Sequence changes in a nanobody designed against the CI-like repressor

The target was the CI-like repressor: MDIDRIIARIRELMDRRGMQITTLADRAGIARPAMSRLLGGKVKNPTLDTLDNIAKALEVPTRELFPPEDSEIKGYIEMDEKVIVVKSRADLERIIEGQKE

The starting binder was this nanobody, numbered sequentially rather than by an antibody scheme: QVKLQESGGGLVQPGGSLRLSCASSVPISSLLFMGWYRQAPGKQRELVAGIFDTGRTHYADSVKGRFTISRDDAKNTVFLQMNSLTTEDTAVYYCNALLLRLERIRAYWGQGTQVTVSS

Predicted starting complex, target first:
């Protein structure tokens, strides 16, 4: 489990909603010190129930707390006033590295 | 949403070394990519080195063997160790990060730090 990436996503969702850590803890039913430890990176293996409760408090599906799978790395990037379509992880790497075929 | 703070630039003699740092306001493990670009006067910004979320690194041919990118997740910081510097390395160095959100990959940039290699 890549807890640091999960924590980063939780913090981003909180920021988007203007939600303080104490509000998240209260809504998730998690003690405020325990939430602080989790978001501070002190908890390496939170339970799925804990993550589910956090996701519910943030009003997102639990999967939104996890890093994207390779199949989810698709969409578009805005770079230098251009829109570049990204079809895969390999495509993203090619675009960033500027490789020619 | 992502703020990047660069440090470590300065004046150095040819053959010298510098270490650039880029601190992120979010855990760097949440980013698809962090990297360093540079821009010399009258030239286009170019990718120097980068590190992907998978740990894979990339280097421009002009810096391979001299520069090393690394990350410290506990400090939310990416480093660029620059050795064997030449005057051709003189440029403003910019930290860059990519974040994937809802089918959009957003680029964030630092303010830039000047590196000057001169006798």
């Amino acid at each position: 489990m890549d807890i640091d990436r999960i924590i980063a996503r939780i913090r981003e969702l909180m920021d988007r909603r203007g939600m303080q850590i104490t509000t998240l803890a209260d809504r998730a039913g998690i003690a405020r010190p325990a939430m602080s430890r989790l978001l501070g990176g002190k908890v390496k293996n939170p339970t799925l129930d804990t993550l589910d409760n956090i996701a519910k408090a943030l009003e997102v599906p639990t999967r939104e707390l996890f890093p994207p799978e390779d199949s989810e790395i698709k969409g578009y990037i805005e770079m230098d006033e251009k829109v570049i379509v990204v079809k895969s992880r390999a495509d993203l790497e090619r675009i960033i590295e500027g490789q020619k075929e | 949403q992502v703020k990047l703070q660069e440090s470590g630039g300065g004046l150095v003699q040819p053959g010298g070394s510098l270490r650039l740092s880029c601190a992120s306001s979010v855990p760097i493990s949440s980013l698809l990519f962090m990297g360093w670009y540079r821009q010399a006067p009258g030239k286009q910004r170019e990718l120097v080195a980068g590190i992907f979320d998978t740990g894979r690194t990339h280097y421009a041919d002009s810096v391979k063997g001299r520069f090393t990118i690394s990350r410290d997740d506990a400090k939310n910081t990416v480093f660029l160790q620059m050795n064997s510097l030449t005057t051709e390395d003189t440029a403003v160095y910019y930290c860059n990060a990519l974040l994937l959100r809802l089918e959009r990959i957003r680029a964030y940039w630092g303010q830039g730090t000047q590196v000057t290699v001169s006798s």

All structures and all effects of sequence changes were inferred from computed predictions, and none was measured.

Trial 1 mutated aspartate 53 to leucine and leucine 98 to phenylalanine. The variant was predicted to bind less tightly than the starting design, which remained the baseline. Binder Asp53 had formed salt bridges with target Arg5 and Arg89, and binder Leu98 had rested against target Ile96. The variant could not be placed reliably, but leucine cannot pair with arginine, so the lost charge was a plausible cause.

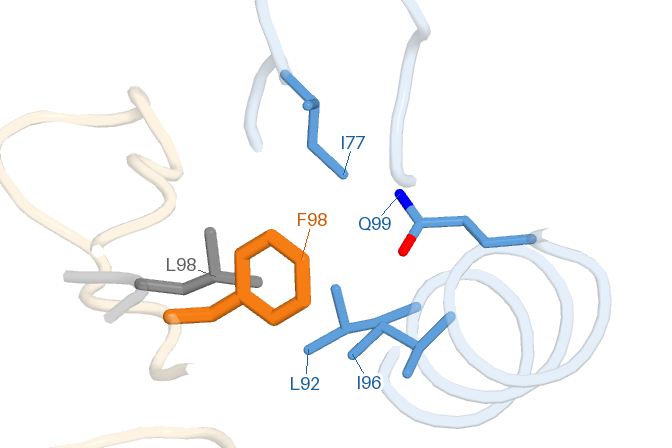
Leucine 98 to phenylalanine near target Ile77, Leu92 and Ile96, with the old side chain gray, the new one orange and target residues blue. Here and below, any dashes link polar atoms that lie close in one sampled model; only those that persist from model to model count as bonds in the text.

Trial 2 mutated phenylalanine 52 to tyrosine, histidine 58 to tyrosine and isoleucine 105 to methionine. Given these mutations, the model expected improved binding, and the variant became the baseline. Binder Tyr52 stayed against target Glu93 and Ile96 and added a hydrogen bond to Glu97, which residue 58 still touched. The longer Met105 kept the backbone hydrogen bond with target Tyr76 and the contacts with Ile77 and Val86, and also reached Ile73 and Lys74. The binder shifted too, so no single mutation could be credited.

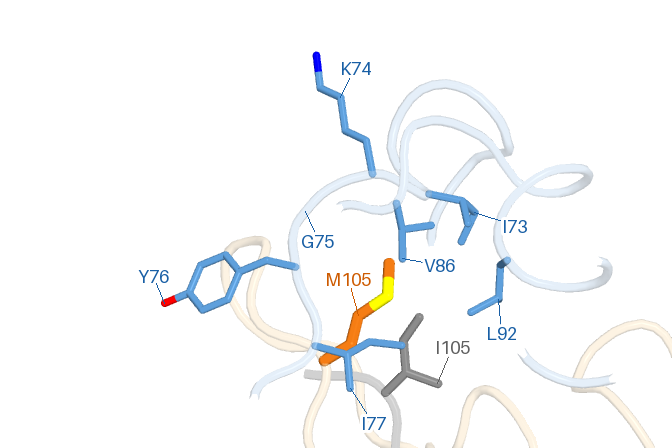
Isoleucine 105 to methionine among target Ile73, Lys74, Tyr76, Ile77 and Val86.

Trial 3 mutated leucine 100 to phenylalanine and alanine 107 to leucine. Relative to the baseline, this made a better predicted binder, and both mutations were kept. Binder Leu100 had only grazed the target, whereas Phe100 lay against target Pro68, Glu72 and Ile73. Ala107 had made no stable contact, whereas Leu107 reached target Ile77 and Met79. The larger hydrophobic side chains probably filled unused space, although the binder again moved.

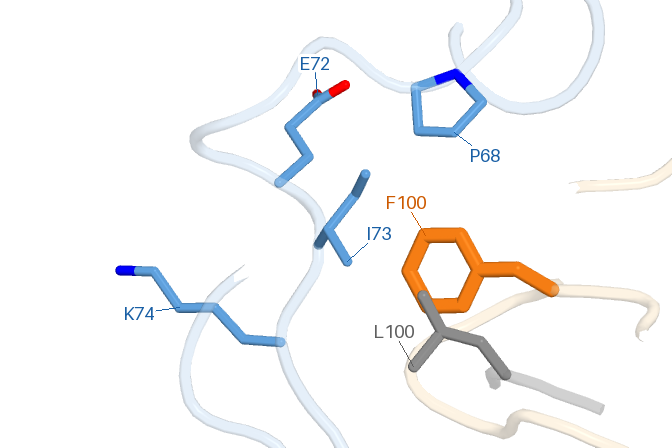
Leucine 100 to phenylalanine beside target Pro68, Glu72, Ile73 and Lys74.

Trial 4 mutated serine 29 to threonine and serine 30 to valine in CDR1. The modelled interaction benefited, and both were carried forward. Binder residue 29 stayed peripheral, but Val30 extended the serine's contact with target Ala8 to Arg9 and Glu12. Its branched, nonpolar side chain may have covered this helix better. The gain came even though binder Asp53 lost its salt bridge with target Arg5.

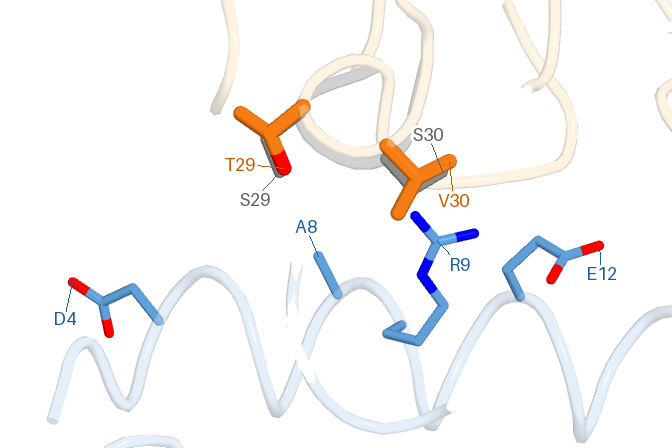
Serine 30 to valine and serine 29 to threonine near target Asp4, Ala8, Arg9 and Glu12.

Trial 5 mutated tyrosine 52 to lysine, leucine 102 to glutamine and leucine 107 to arginine. Due to these mutations, the predicted interaction was severely undermined, and they were discarded. In the baseline, binder Tyr52 had touched target Glu93 and hydrogen-bonded to Glu97, Leu102 had touched Glu64, and Leu107 had covered Ile77 and Met79. No dependable complex emerged, perhaps because three packing side chains became charged or more polar at once.

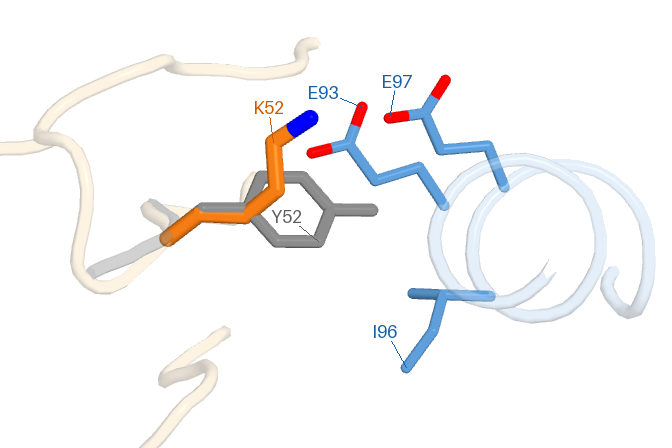
Tyrosine 52 to lysine, laid onto the baseline pose, near target Glu93, Ile96 and Glu97.

Trial 6 mutated leucine 32 to aspartate, aspartate 53 to asparagine and leucine 107 to isoleucine. The verdict was a probable large impairment, and the baseline stood. The variant's position on the target was uncertain. Binder Leu32 had met target Ile73, a poor neighbor for a charge, and neutral asparagine could not reproduce the salt bridge from Asp53 to target Arg89. The mutation at 107, facing target Ile77 and Met79, was chemically the mildest.

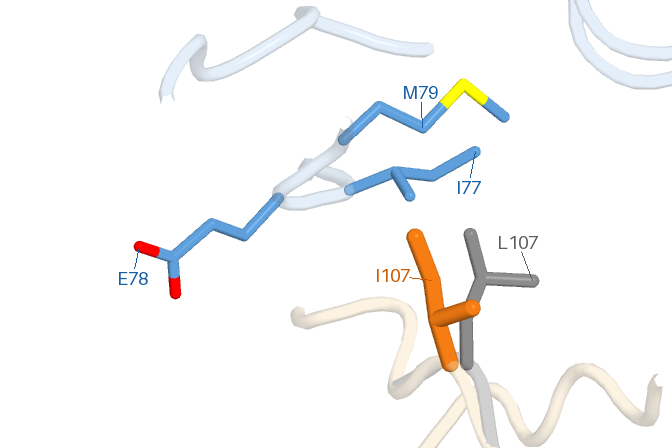
Leucine 107 to isoleucine, laid onto the baseline pose, near target Ile77, Glu78 and Met79.

Trial 7 mutated proline 27 to leucine, leucine 98 to phenylalanine and arginine 101 to glutamate. The variant was expected to bind less tightly and was dropped. Binder Arg101 had bridged target Glu12 and Glu64 while lying near Arg9 and Arg16. Glutamate reversed this, pairing with the arginines but facing the two acids. Leu27 kept target Ala8 but lost Arg11. Phe98 added target Ile77 and Ile96 to its contact with Leu92, which evidently did not compensate.

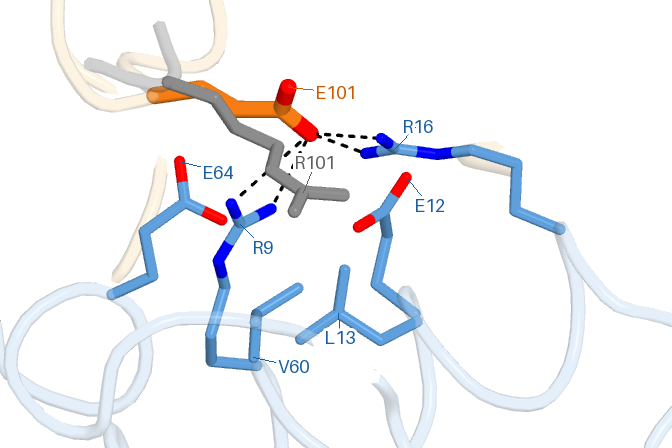
Arginine 101 to glutamate among target Arg9, Glu12, Arg16 and Glu64.

Trial 8 mutated phenylalanine 100 to tyrosine and arginine 101 to serine. Given this pair, the model expected diminished binding, and neither was kept. Binder Tyr100 retained target Pro68 and hydrogen-bonded to the Lys74 backbone, but left Glu72 and Ile73. Ser101 offered a hydrogen bond to target Arg16 in place of the salt bridges. The new polar contacts apparently did not repay the lost packing and charge pairing.

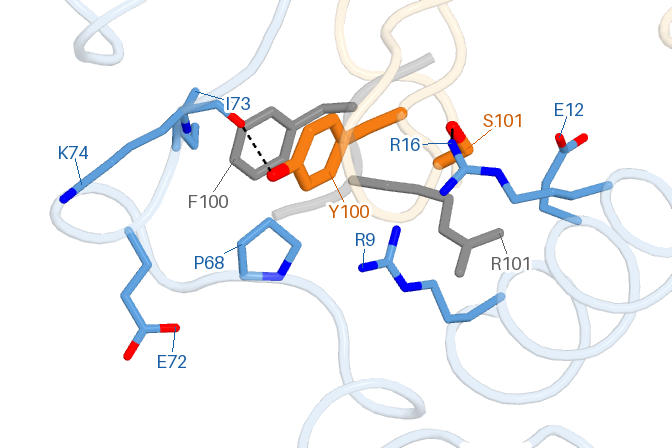
Phenylalanine 100 to tyrosine and arginine 101 to serine near target Glu12, Arg16, Pro68, Ile73 and Lys74.

Trial 9 mutated valine 26 to tyrosine and leucine 32 to tyrosine. Relative to the baseline, this made a poorer predicted binder, which was set aside. Binder Tyr26 touched target Ala8 instead of Glu12 and Asp15, while residue 32 stayed against Ile73. Binder Pro27 lost target Ala8 and Arg11, and Val30 moved toward Asp4 and Arg5, suggesting that the added bulk displaced CDR1 along the helix.

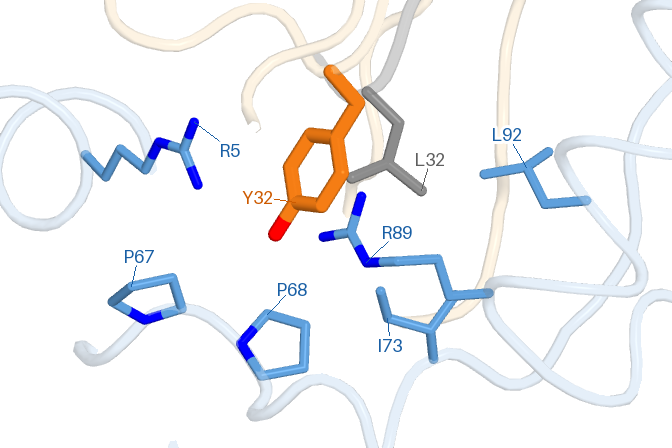
Leucine 32 to tyrosine near target Arg5, Pro68, Ile73 and Leu92.

Trial 10 mutated threonine 54 to leucine, arginine 56 to aspartate and leucine 98 to isoleucine. The modelled interaction suffered greatly, and the baseline was retained. Binder Arg56 had formed salt bridges with target Glu93 and Glu97, whereas Asp56 put a negative charge beside Glu93, the likeliest source of harm. Residue 54 still touched target Arg89, residue 98 exchanged Leu92 for Ile96, and CDR1 lost contacts.

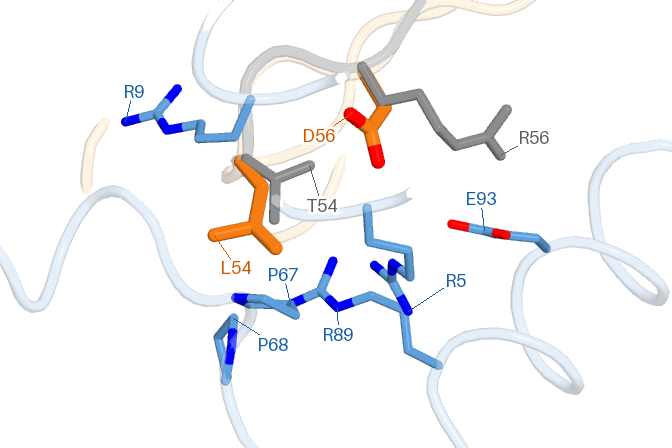
Threonine 54 to leucine and arginine 56 to aspartate near target Arg89 and Glu93, with the old binder laid onto the new pose.

Trial 11 mutated tyrosine 58 to glutamine and methionine 105 to isoleucine. Due to these mutations, the predicted interaction was reinforced, giving a new baseline. Binder Gln58 largely withdrew from target Glu97. The restored Ile105 gave up target Ile73 and Lys74 but held Ile77, Val86, Leu92 and the backbone bond with Tyr76. These losses did not explain the gain. It may have come from the framework, where binder Tyr37 met target Gln99 and binder Arg38 paired with target Glu101.

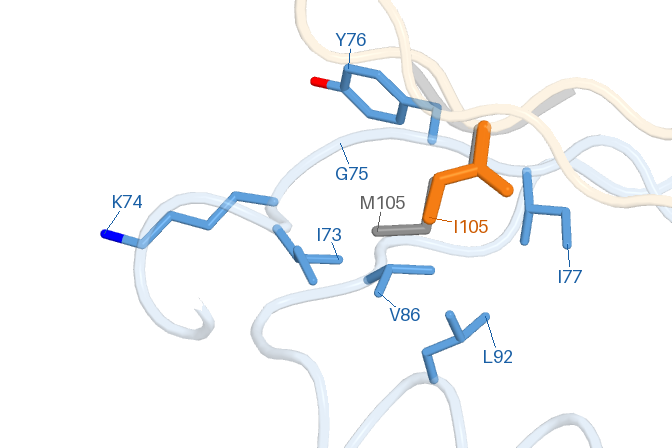
Methionine 105 to isoleucine among target Ile73, Tyr76, Ile77, Val86 and Leu92.

Trial 12 mutated tyrosine 59 to tryptophan and leucine 99 to isoleucine. This was a probable impairment and was not adopted. Binder Ile99 touched target Glu12 as leucine had, but Trp59 lost the backbone hydrogen bond to target Lys100. Binder Ile105 also lost its backbone bond with target Tyr76, so these conservative mutations may have disturbed main-chain alignment.

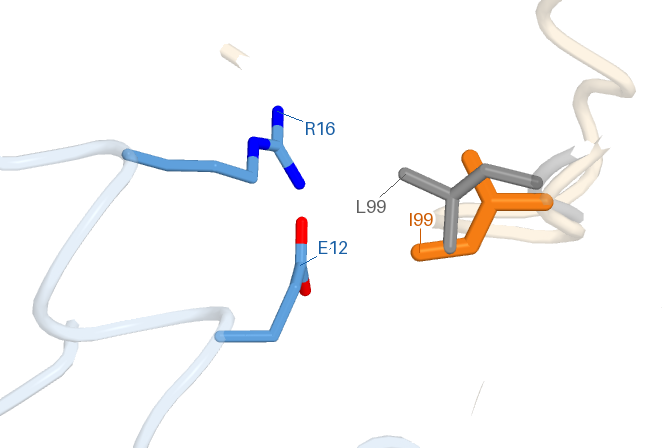
Leucine 99 to isoleucine beside target Glu12 and Arg16.

Trial 13 mutated tyrosine 52 to lysine, leucine 98 to glutamate and arginine 101 to lysine. The variant was predicted to bind far less tightly and was rejected. No trustworthy binding geometry was found. Binder Tyr52 and Leu98 had both touched target Ile96, which would suit neither new charge. Lysine kept the charge at 101 but has fewer hydrogen-bond donors than arginine, which had engaged the backbones of target Arg9 and Glu64 alongside its salt bridges.

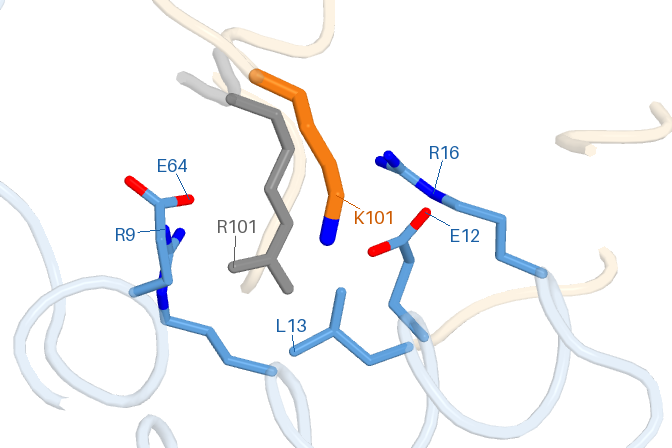
Arginine 101 to lysine, laid onto the baseline pose, among target Arg9, Glu12, Leu13 and Glu64.

Trial 14 mutated leucine 99 to arginine and arginine 101 to serine. Given these mutations, the model expected greatly diminished binding, and the baseline held. Binder Arg99 added a salt bridge to its contact with target Glu12, and Ser101 hydrogen-bonded to Arg9 and Glu12. However, serine did not reach target Leu13 or Glu64, and binder Val26 left the helix. A nearby positive charge apparently could not replace Arg101.

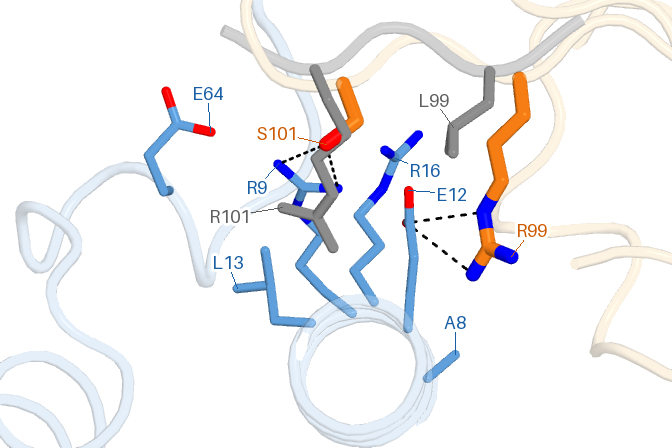
Arginine 101 to serine and leucine 99 to arginine near target Arg9, Glu12, Leu13 and Glu64.

Trial 15 mutated aspartate 53 to tyrosine and threonine 54 to serine. Relative to the baseline, this made a much poorer predicted binder, and it was discarded. Binder Thr54 had only brushed target Arg89, whereas Asp53 had formed a salt bridge with it. As with leucine and asparagine at 53, the complex could not be modelled with confidence, pointing to a need for the negative charge.

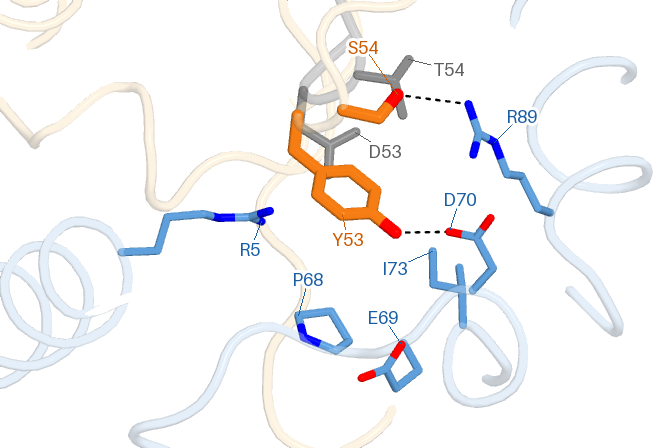
Aspartate 53 to tyrosine and threonine 54 to serine near target Arg5, Pro68 and Arg89.

Trial 16 mutated leucine 98 to phenylalanine and arginine 101 to glutamine. The modelled interaction suffered badly, and neither was retained. Binder Phe98 added target Ile77 and Leu92 to its contact with Ile96, but Gln101 merely leaned against target Arg16, without the arginine's salt bridges or hydrogen bonds. Framework contacts with target Gln99 and Glu101 also disappeared. Extra hydrophobic contact again seemed unable to offset the loss of Arg101.

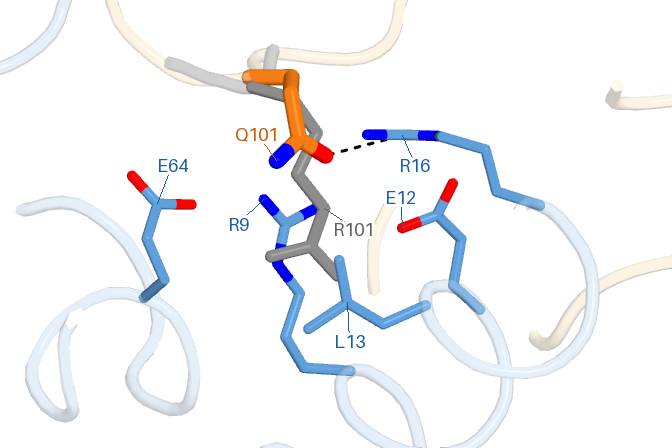
Arginine 101 to glutamine among target Arg9, Glu12, Arg16 and Glu64.

Trial 17 mutated phenylalanine 33 to serine, arginine 104 to isoleucine and leucine 107 to valine. Due to these mutations, the predicted interaction was reinforced, and all were kept. Binder Ser33 largely gave up target Ile96, residue 104 remained marginal near Tyr76, and Val107 still touched Ile77. The gains lay elsewhere: binder Leu47 reached target Ile96, Tyr52 regained its hydrogen bond to Glu97, and Gln58 touched Glu97. Smaller side chains may have let these neighbors settle closer.

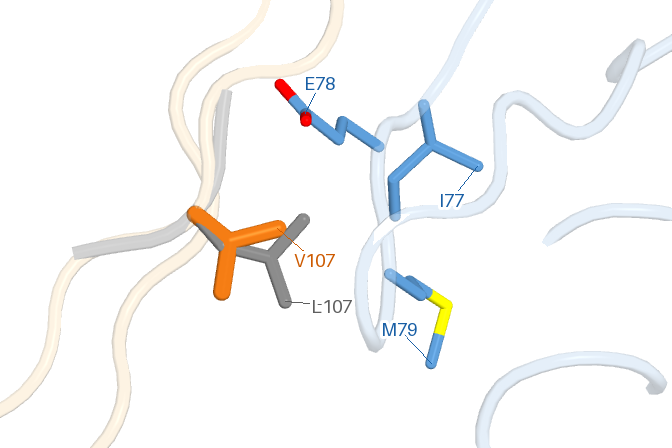
Leucine 107 to valine beside target Ile77, Glu78 and Met79.

The trial 17 variant was the best overall, with a confidently modelled interface and far better predicted binding than the starting design: QVKLQESGGGLVQPGGSLRLSCASSVPITVLLSMGWYRQAPGKQRELVAGIYDTGRTQYADSVKGRFTISRDDAKNTVFLQMNSLTTEDTAVYYCNALLFRLEIIRVYWGQGTQVTVSS

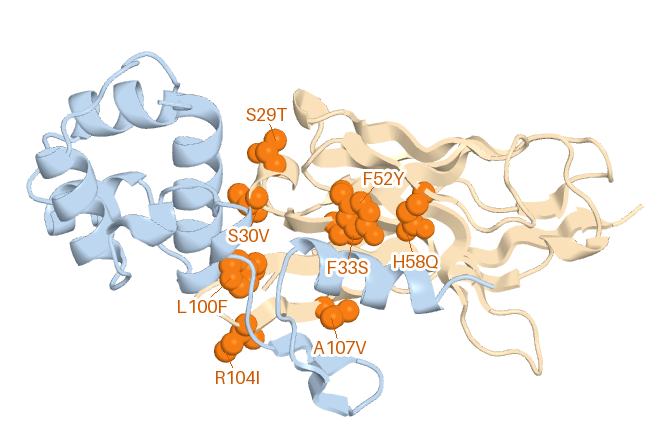
The final complex, with the target pale blue, the binder pale orange and side chains that differ from the start as orange spheres.

The predictions favored a binder with three charged anchors: Asp53 against target Arg89, Arg56 against target Glu93 and Glu97, and Arg101 against target Glu12 and Glu64. Every variant that replaced one fared worse, although each carried other mutations too.

Around these, the models favored compact nonpolar residues at binder positions 26, 27 and 30 along the target helix bearing Ala8 and Glu12, and leucine at 32 against target Ile73. Phenylalanine at 100 suited target Pro68 and Ile73, while tyrosine at 52 offered a ring for target Ile96 and a hydroxyl for Glu97. Aliphatic residues at 98, 105 and 107 covered target Ile77, Val86, Leu92 and Ile96, supported by backbone hydrogen bonds to target Tyr76, Gln99 and Lys100.

The predictions argued against charges facing the target's hydrophobic residues, an acid beside target Glu93, and added aromatic bulk in CDR1. Larger was not consistently better, since phenylalanine at 98 appeared only in losing variants, whereas the best design carried smaller residues at 33 and 58 than the starting one.